The target is immunity protein 8 of a polymorphic toxin system, from an unclassified Frondihabitans.

Target sequence (possibly a single domain): MTSQWTVQRFFDEIVPSAVLPAIATLLTPSERASVRIRIVDWEGADVSGETPIGENELMLEVTVLGEACGQYLFAPESVEEFERRFYNGLQDFISESTFGWGQLRGPVLPLSLDES

Starting nanobody (VHH), numbered sequentially along the chain: QVQLQESGGGLVQPGGSLRLSCAASGRTESILSMSWFRQAPGKEREFVATALGAGGSAFYADSVQGRFTVSRDNAKNTVYLQMNSLKPEDTAVYYCAISYDVNLGGEPDYWGQGTQVTVSS

Here is the predicted structure of the unmutated complex.
């Protein structure tokens, strides 16, 4: 994400295009019904929708069946890099979770290309 | 503090349609999820649909996918549920709910009072 993304814009544009499709692909219907998604600061507190992503240390927190994983939001990261990283991170989280222990779910995505 | 008011419930024949509305007032500026749940007699409350963010993306329970449409009017802080092709098993009290995060069916932050939908031949 560039420094021009706000938390609100992320929820309006990136969550529907990258986060929700990964959730739909990797989680069962009952697991999806438990999902909470929020963006928090380095202390774990909620942040306002106007908060710029590139100027703050923010984490995307996804909770599934009471277990949480966090993924940092990076200013130099492209939307495409984020999409792949989120999918892979959720896949790994599930394999280590109590509800999905040892499972490799969904297709394995190619390694992301570095955007330098 | 936020208040939620549902409306639009009623009695309808199988195959019929109803449109539910839920207006939010009070602290509405940071609502990220406006959702519908339902509870049939003797059953636990279950997720139906959610409208996410200002962009109006939607997420549905499998049992209603293709028959129900959730939408959101952000200027009025109102969520709608268009229910088509209604079946007797859709009979329930329908609850509006809101969350200040993206919530795909977990416990919401605030509940409405509910509106009864009855689908009966």
């Amino acid at each position: 994400m560039t420094s021009q993304w706000t938390v609100q814009r992320f929820f309006d544009e990136i969550v529907p295009s990258a986060v929700l499709p990964a959730i739909a692909t990797l989680l069962t219907p009952s697991e999806r019904a438990s999902v909470r998604i929020r963006i928090v600061d380095w202390e774990g507190a909620d942040v306002s929708g106007e908060t710029p992503i590139g100027e703050n240390e923010l984490m995307l927190e996804v909770t599934v069946l009471g277990e949480a994983c966090g993924q940092y939001l990076f200013a130099p990261e492209s939307v495409e890099e984020f999409e792949r990283r989120f999918y892979n991170g959720l896949q790994d989280f599930i394999s280590e979770s109590t509800f999905g222990w040892g499972q490799l779910r969904g297709p394995v995505l190619p390694l992301s290309l570095d955007e330098s | 503090q936020v208040q939620l008011q549902e409306s639009g419930g009623g009695l309808v024949q199988p195959g019929g349609s109803l449109r539910l509305s839920c207006a939010a007032s009070g602290r509405t500026e940071s609502i990220l999820s406006m959702s519908w749940f339902r509870q049939a007699p003797g059953k636990e409350r279950e997720f139906v649909a959610t409208a996410l963010g200002a962009g109006g993306s939607a997420f549905y329970a499998d049992s209603v996918q293709g028959r129900f449409t959730v939408s959101r009017d952000n200027a009025k802080n109102t969520v709608y549920l268009q229910m088509n092709s209604l079946k007797p098993e859709d009979t329930a009290v329908y609850y509006c709910a809101i969350s200040y995060d993206v919530n795909l069916g977990g416990e919401p932050d605030y509940w409405g009072q509910g509106t009864q939908v009855t689908v009966s031949s």

All structures and binding effects described here are computed, not measured.

## Design 1: F59D/G105Y

With F59D/G105Y applied, binding to the target is predicted to be greatly reduced. In the parent, F59 in CDR2 lies against the target's R32, and G105 in CDR3 makes a backbone-to-backbone hydrogen bond with the target's A33. The edited binder cannot be placed reliably, so its contacts are unknown. Aspartate might seem a natural partner for arginine, but it gives up the broad aromatic face, while tyrosine adds bulk where the loop runs close to a target helix. Either edit could be responsible, and neither is kept.

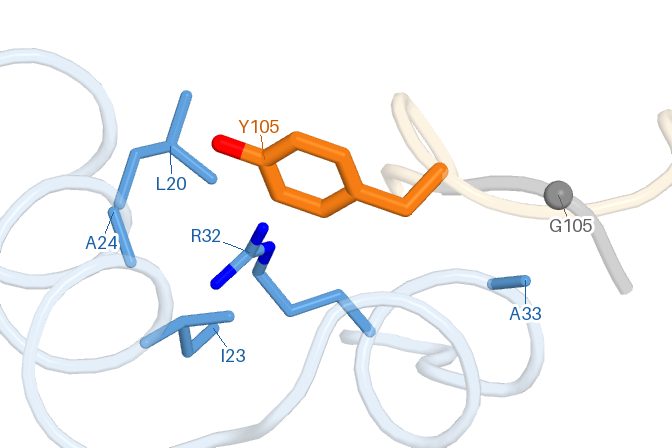
G105Y near the target's L20, I23, R32 and A33, with the old side chain in gray, the new one in orange and target residues in blue. Here and below, any dashes link polar atoms that lie close in one sampled model; some don't hold up in repeat predictions, and the text doesn't count them.

## Design 2: V102L/E107Q

Status of V102L/E107Q: predicted affinity falls far below the parent's. Both edits are in CDR3. V102 rests on the target's F11 and I37 and pairs its backbone with that of I37, while E107 has a backbone hydrogen bond to the target's R36. No trustworthy complex emerges after the change. Leucine may fit poorly where the shorter, strand-favoring valine sits, and glutamine removes a negative charge near an arginine, but the two effects cannot be separated. The parent stays.

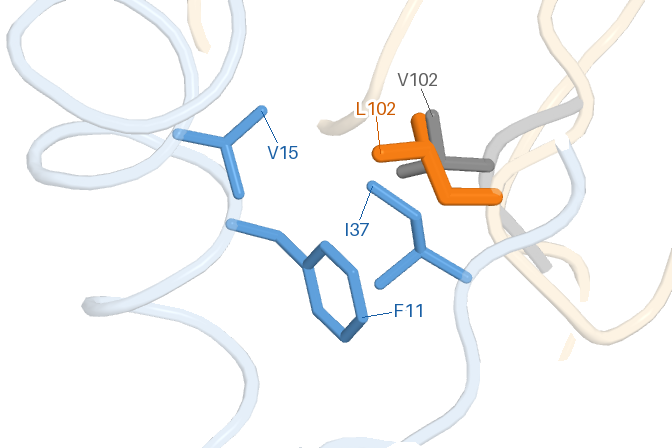
V102L beside the target's F11, V15 and I37.

## Design 3: N103V

If N103V were made, binding would probably be severely compromised. N103 in CDR3 lies against the target's R36, and valine does too. Nearby, the binder's D101 now presses on R36 but also comes close to the target's D46, a like charge. That repulsion may contribute, as may putting a branched, nonpolar side chain beside a charged one. The edit is dropped.

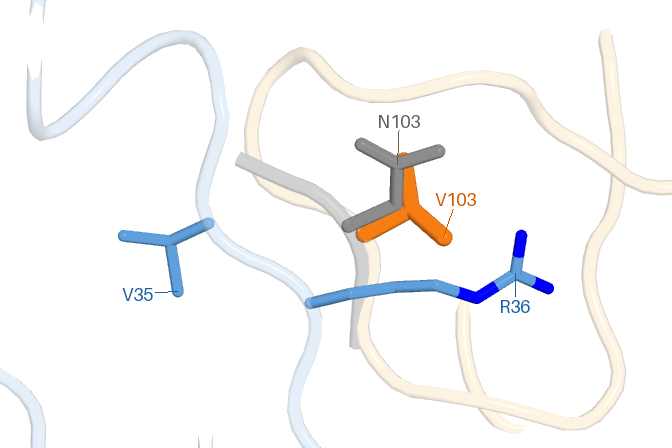
N103V next to the target's V35 and R36.

## Design 4: L32T/G105L

With L32T/G105L applied, modelled binding is much weaker. The parent's L32, in CDR1, contacts the target's F11, and G105 bonds to the backbone of the target's A33. The model finds no dependable placement for this design. Threonine offers the aromatic ring less hydrophobic surface, and leucine may crowd the CDR3 turn. Both designs that replace G105 fare badly, which hints that glycine matters, though each carries a second edit. The parent is unchanged.

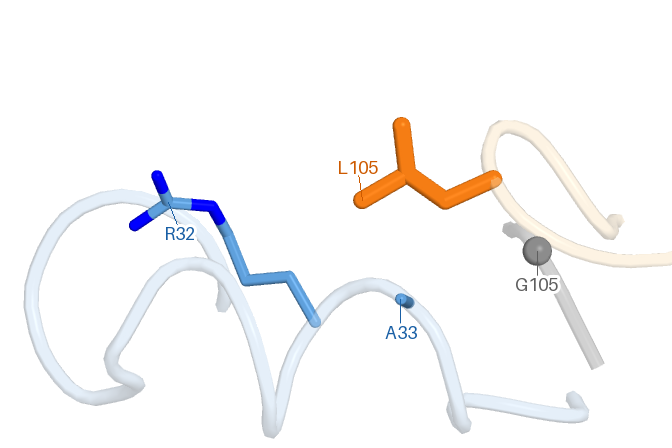
G105L alongside the target's R32 and A33.

## Design 5: L32I

Status of L32I: predicted affinity is diminished relative to the parent. Isoleucine still meets the target's F11, so the contacts alone do not explain the loss. The two side chains are equally large and similarly hydrophobic, which suggests that shape matters: branching closer to the backbone may suit the ring or the CDR1 loop less well. L32 stays.

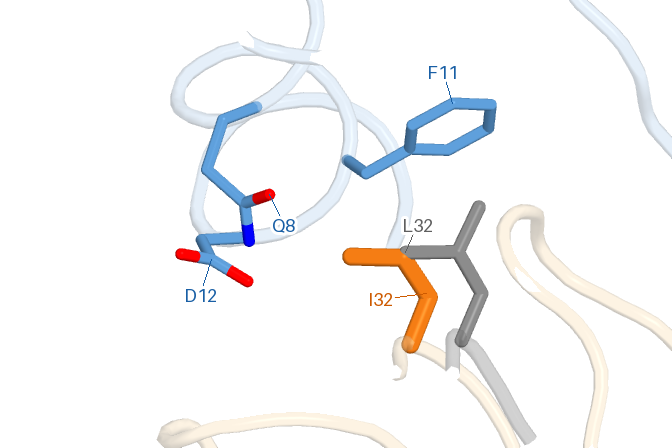
L32I with the target's Q8, F11 and D12.

## Design 6: A54R

If A54R were made, binding would probably be improved. A54 in CDR2 has a backbone hydrogen bond to the target's D12. Arginine preserves it and reaches along the same helix to lie against Q8, although the binder's F59 loses its contact with the target's R32. The longer side chain plausibly helps by covering more of the helix and bringing positive charge near an acidic residue. This design becomes the parent.

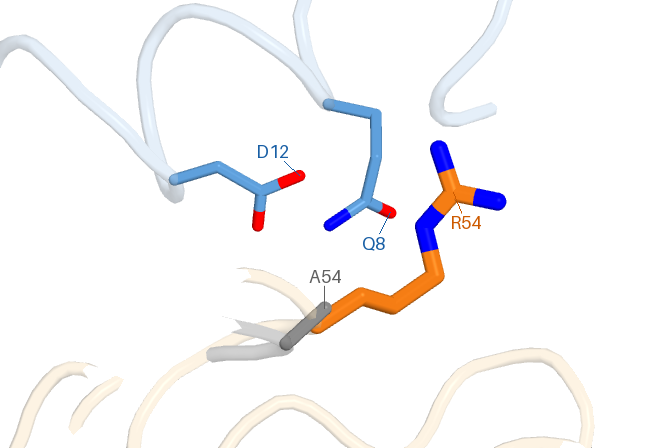
A54R beside the target's Q8 and D12.

## Design 7: V102I/L104A

With V102I/L104A applied, binding is expected to drop sharply. In the parent's CDR3, V102 sits on the target's F11 and I37, and L104 on its L20 and V35. Their backbones also pair with those of I37 and V35, respectively. The edited design yields no credible binding arrangement. Alanine removes most of a hydrophobic anchor, and isoleucine adds bulk to what may be a snug site, so either could disturb the pairing. Neither edit is carried forward.

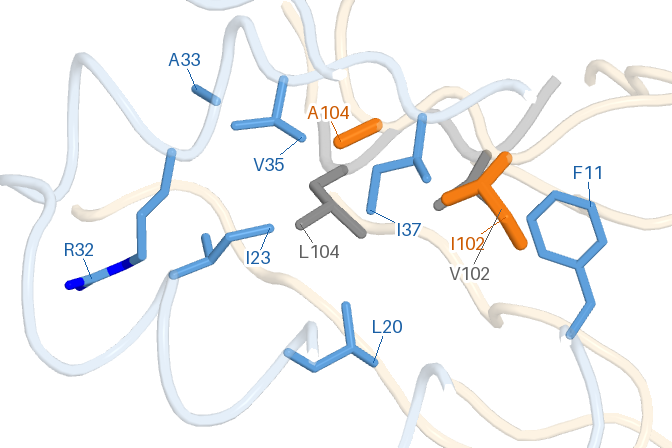
V102I and L104A among the target's F11, L20, I23, V35 and I37.

## Design 8: L52I

Status of L52I: predicted affinity improves over the parent. L52 in CDR2 only grazes the target's L20, whereas isoleucine settles against it. The binder's F59 also regains its contact with the target's R32. The same swap that is unfavorable at position 32 helps here, probably because isoleucine's shape presents its hydrophobic surface better to L20. L52I joins A54R in the parent.

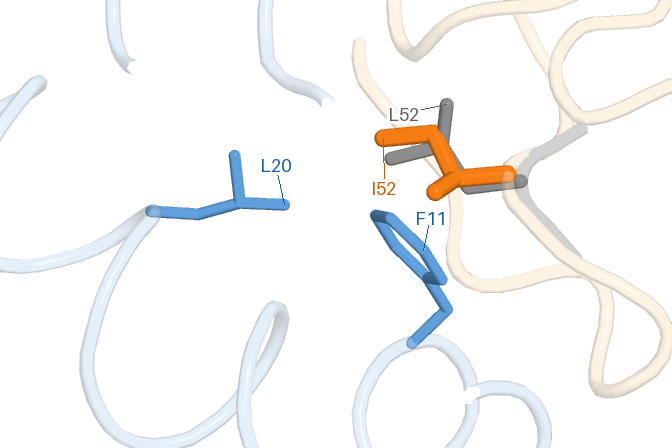
L52I near the target's F11 and L20.

## Design 9: S30N/G55L

If S30N/G55L were made, binding would likely be strengthened. S30 in CDR1 has no consistent contact with the target, and asparagine just brushes the target's G49. In CDR2, G55 is marginally in reach of the target's D12, while leucine lies firmly against it. Leucine cannot pair with the charge, but it can cover more of the helix surface. That is the more visible change, yet neither edit is tested alone, so the gain belongs to the pair. Both enter the parent.

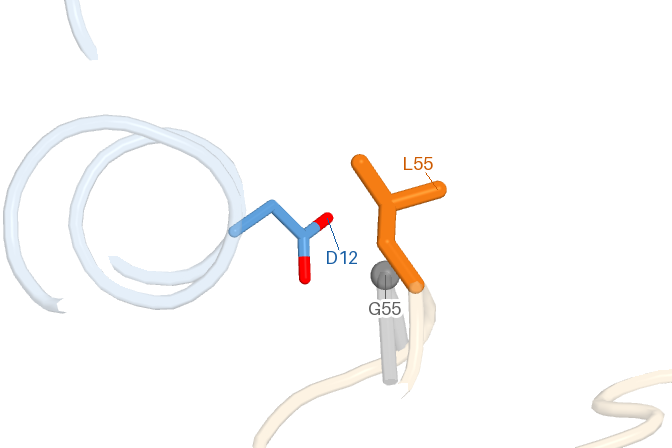
G55L next to the target's D12.

## Design 10: S99G

With S99G applied, binding is presumably much reduced. S99, near the base of CDR3, makes only a glancing contact with the target's R36, and glycine makes no lasting one. The binder's E107 also loses its backbone hydrogen bond to R36, and a new contact between the binder's F59 and the target's L20 does not compensate. So large an effect suggests that serine helps hold CDR3 in shape and that glycine loosens it. S99 is kept.

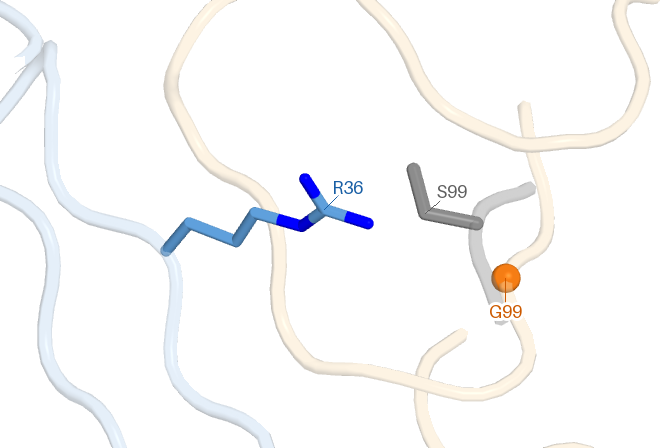
S99G with the target's R36.

## Design 11: L55K/D109L

Status of L55K/D109L: computed affinity is far below the parent's. Lysine in CDR2 looks well suited locally, keeping contact with the target's D12 and adding a backbone hydrogen bond to it and a salt bridge with E13. In CDR3, D109 is by now only in slight contact with the target's R36, and leucine loses even that.

Elsewhere, the binder's F59 gains contact with L20 and its D101 with R38. However, the binder's N103 and E107 both let go of R36, and its L104 leaves L20. These losses cluster in CDR3 and may stem from D109L, though that edit is not isolated. A new salt bridge does not guarantee a better design, and both edits are discarded.

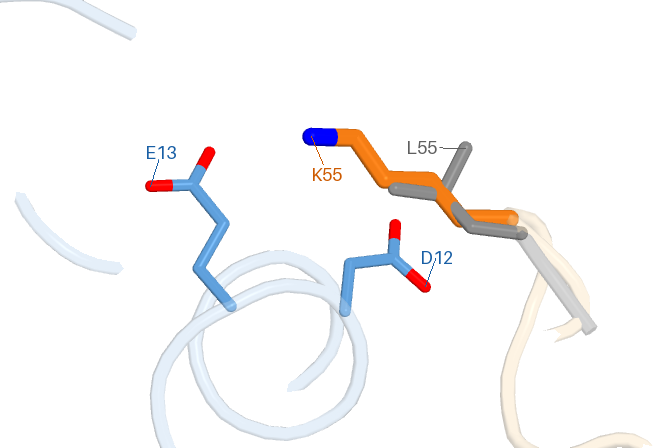
L55K beside the target's D12 and E13.

## Design 12: D101Q/L104V

If D101Q/L104V were made, binding would probably be badly compromised. D101 forms a salt bridge with the target's R36, whereas neutral glutamine simply lies against R36 and R38. Valine at 104 gives up leucine's close fit with the target's L20 and V35 and the backbone pairing with V35, only skimming R32, A33 and V35. CDR3 thus loses an electrostatic anchor and a hydrophobic one together, in unknown proportions. The parent stays.

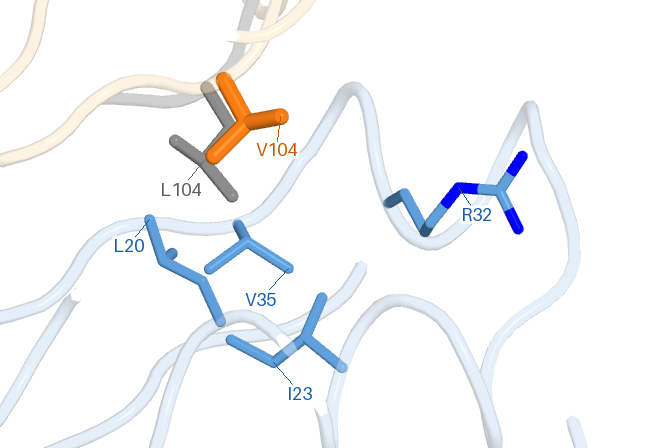
L104V among the target's L20, I23, R32 and V35.

## Design 13: N103R

With N103R applied, predicted binding is reduced. Arginine keeps asparagine's contact with the target's R36 but sets one positive charge beside another. The binder's E107 loses its backbone hydrogen bond to R36, while its D101 gains contact with R38. Repulsion is a reasonable explanation. Taken with N103V, this suggests that the position prefers a small, polar, neutral side chain, and N103 remains.

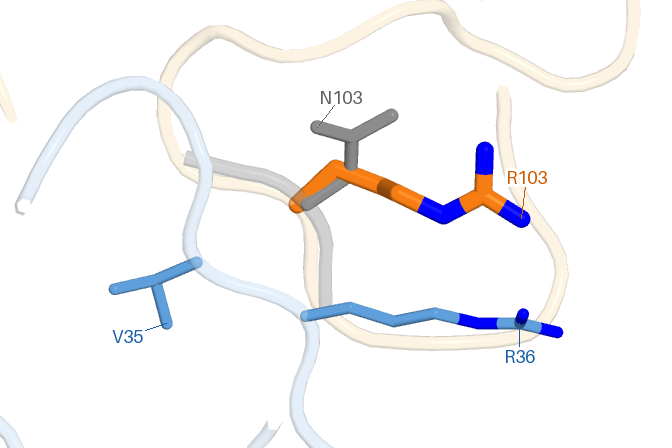
N103R alongside the target's V35 and R36.

## Design 14: L32N

Status of L32N: expected affinity is lower than the parent's. Asparagine still touches the target's F11 and adds a hydrogen bond to Q8, and the binder's D101 gains contact with the target's R38. These additions apparently do not make up for replacing a hydrophobic partner of the aromatic ring with a polar one. Together with L32I, the result points to both leucine's shape and its nonpolar character. The edit is not kept.

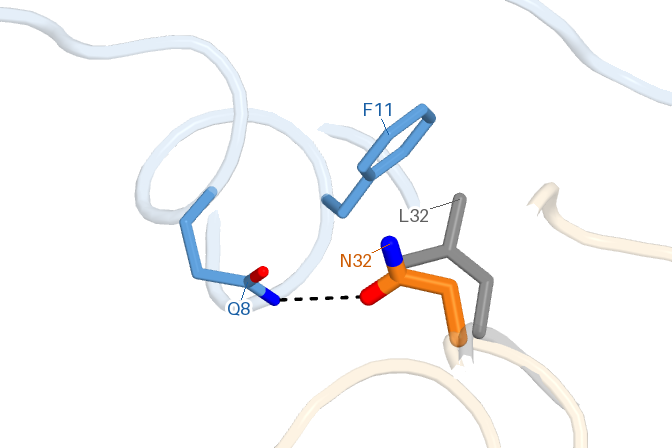
L32N near the target's Q8 and F11.

## Design 15: I52D

If I52D were made, binding would probably be greatly weakened. In the current parent, I52 is in light contact with the target's F11 and L20. With aspartate, the position of the binder becomes uncertain. A charge beside these hydrophobic residues would likely shed water without finding a partner, so even a lightly contacting position can be demanding. I52 stays.

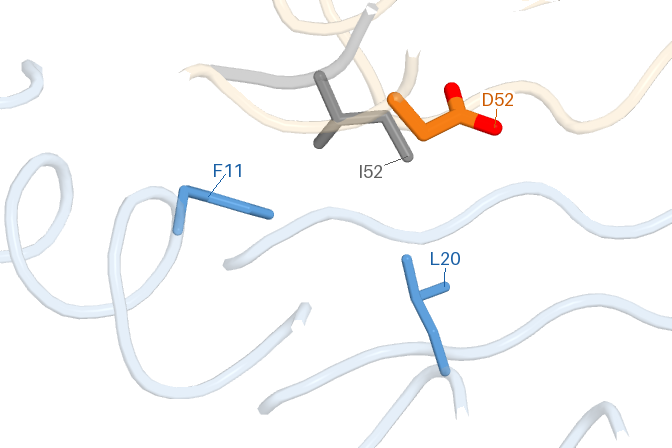
I52D beside the target's F11 and L20.

## Design 16: N30H/D101E

With N30H/D101E applied, modelled binding falls steeply. Histidine loses N30's faint contact with the target's G49. Glutamate preserves D101's salt bridge with the target's R36 and lies against R36 and R38, while the binder's L104 gains contact with the target's I23. These contacts do not account for the drop. The longer acid may strain CDR3, or histidine may disturb CDR1. Neither edit is adopted.

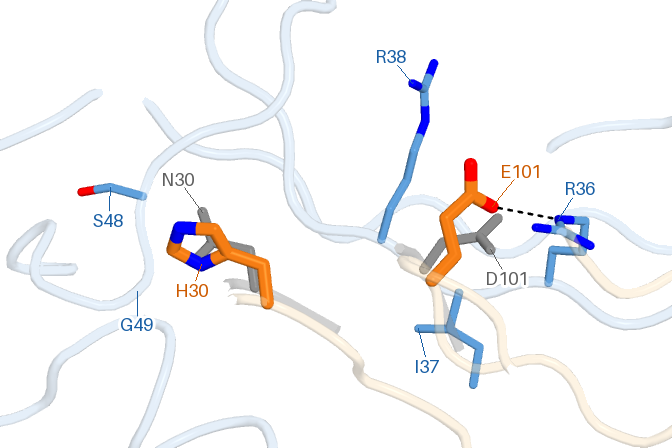
D101E and N30H with the target's R36, R38, S48 and G49.

## Design 17: S57V

Status of S57V: predicted affinity is far lower than the parent's. Serine and valine at this CDR2 position both rest against the target's P16, so the contacts offer no explanation. The site may be too tight for a branched side chain, or the hydroxyl may support the loop. S57 is retained.

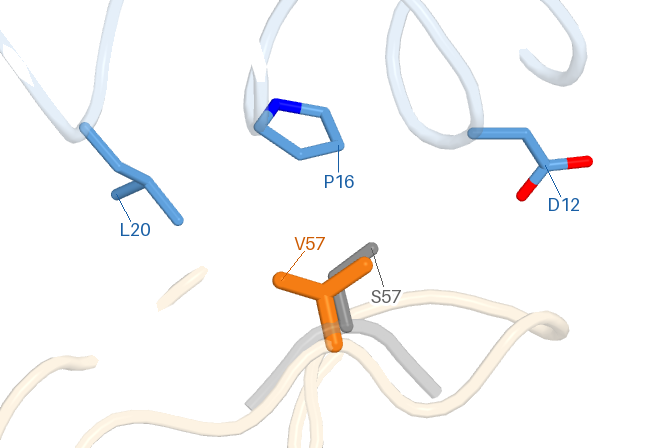
S57V near the target's D12, P16 and L20.

## Design 18: R54K

If R54K were made, binding would probably be about the same. In the current parent, R54 touches the target's Q8 and has both a backbone hydrogen bond and a salt bridge to D12. Lysine keeps the Q8 contact and the hydrogen bond but not the salt bridge, while the binder's L55 gains a backbone hydrogen bond to D12. A long, positive side chain appears to matter more than that particular ion pair. With no clear gain, R54 stays.

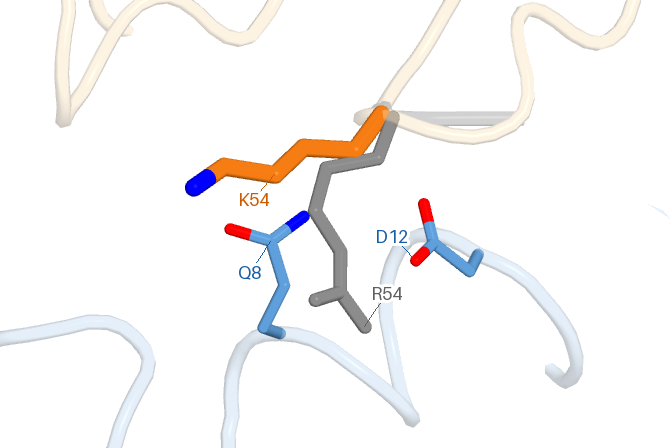
R54K with the target's Q8 and D12.

## The final design

The best design overall is Design 9, which carries S30N/L52I/A54R/G55L. It is predicted to bind far better than the starting nanobody, and its interface is modelled with confidence.

Final sequence: QVQLQESGGGLVQPGGSLRLSCAASGRTENILSMSWFRQAPGKEREFVATAIGRLGSAFYADSVQGRFTVSRDNAKNTVYLQMNSLKPEDTAVYYCAISYDVNLGGEPDYWGQGTQVTVSS

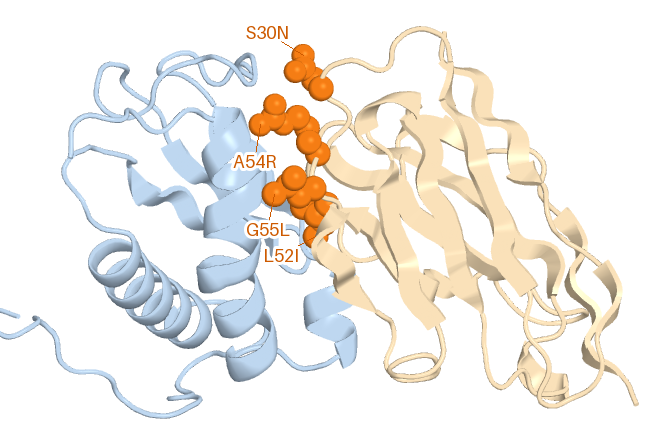
The whole final complex, with the target in pale blue, the binder in pale orange and side chains that differ from the start as orange spheres.

## What this target wants

The predictions favor leaving CDR3 intact. The binder's V102, L104 and G106 make backbone hydrogen bonds with the target's I37, V35 and A33, while the valine and leucine side chains cover F11, I37, L20 and V35. Around the target's R36, they favor the binder's acidic D101, neutral polar N103 and backbone contact from E107, with S99 as likely support. G105, D109 and F59, which rests on the target's R32, are also best kept, although they, like D101, V102, L104 and E107, change only in paired edits.

The predicted gains come mainly from CDR2. The model prefers isoleucine at 52 near the target's L20, arginine or lysine at 54 by Q8 and D12, and leucine at 55 over D12, the last supported only together with N30. It also favors keeping the small S57 against the target's P16 and L32 against its F11.

The predictions argue against charged or polar side chains facing F11 and L20, positive charge beside R36, and extra flexibility at the base of CDR3. Conservative swaps deserve caution too, as do new hydrogen bonds or salt bridges that come at the expense of existing hydrophobic or CDR3 contacts.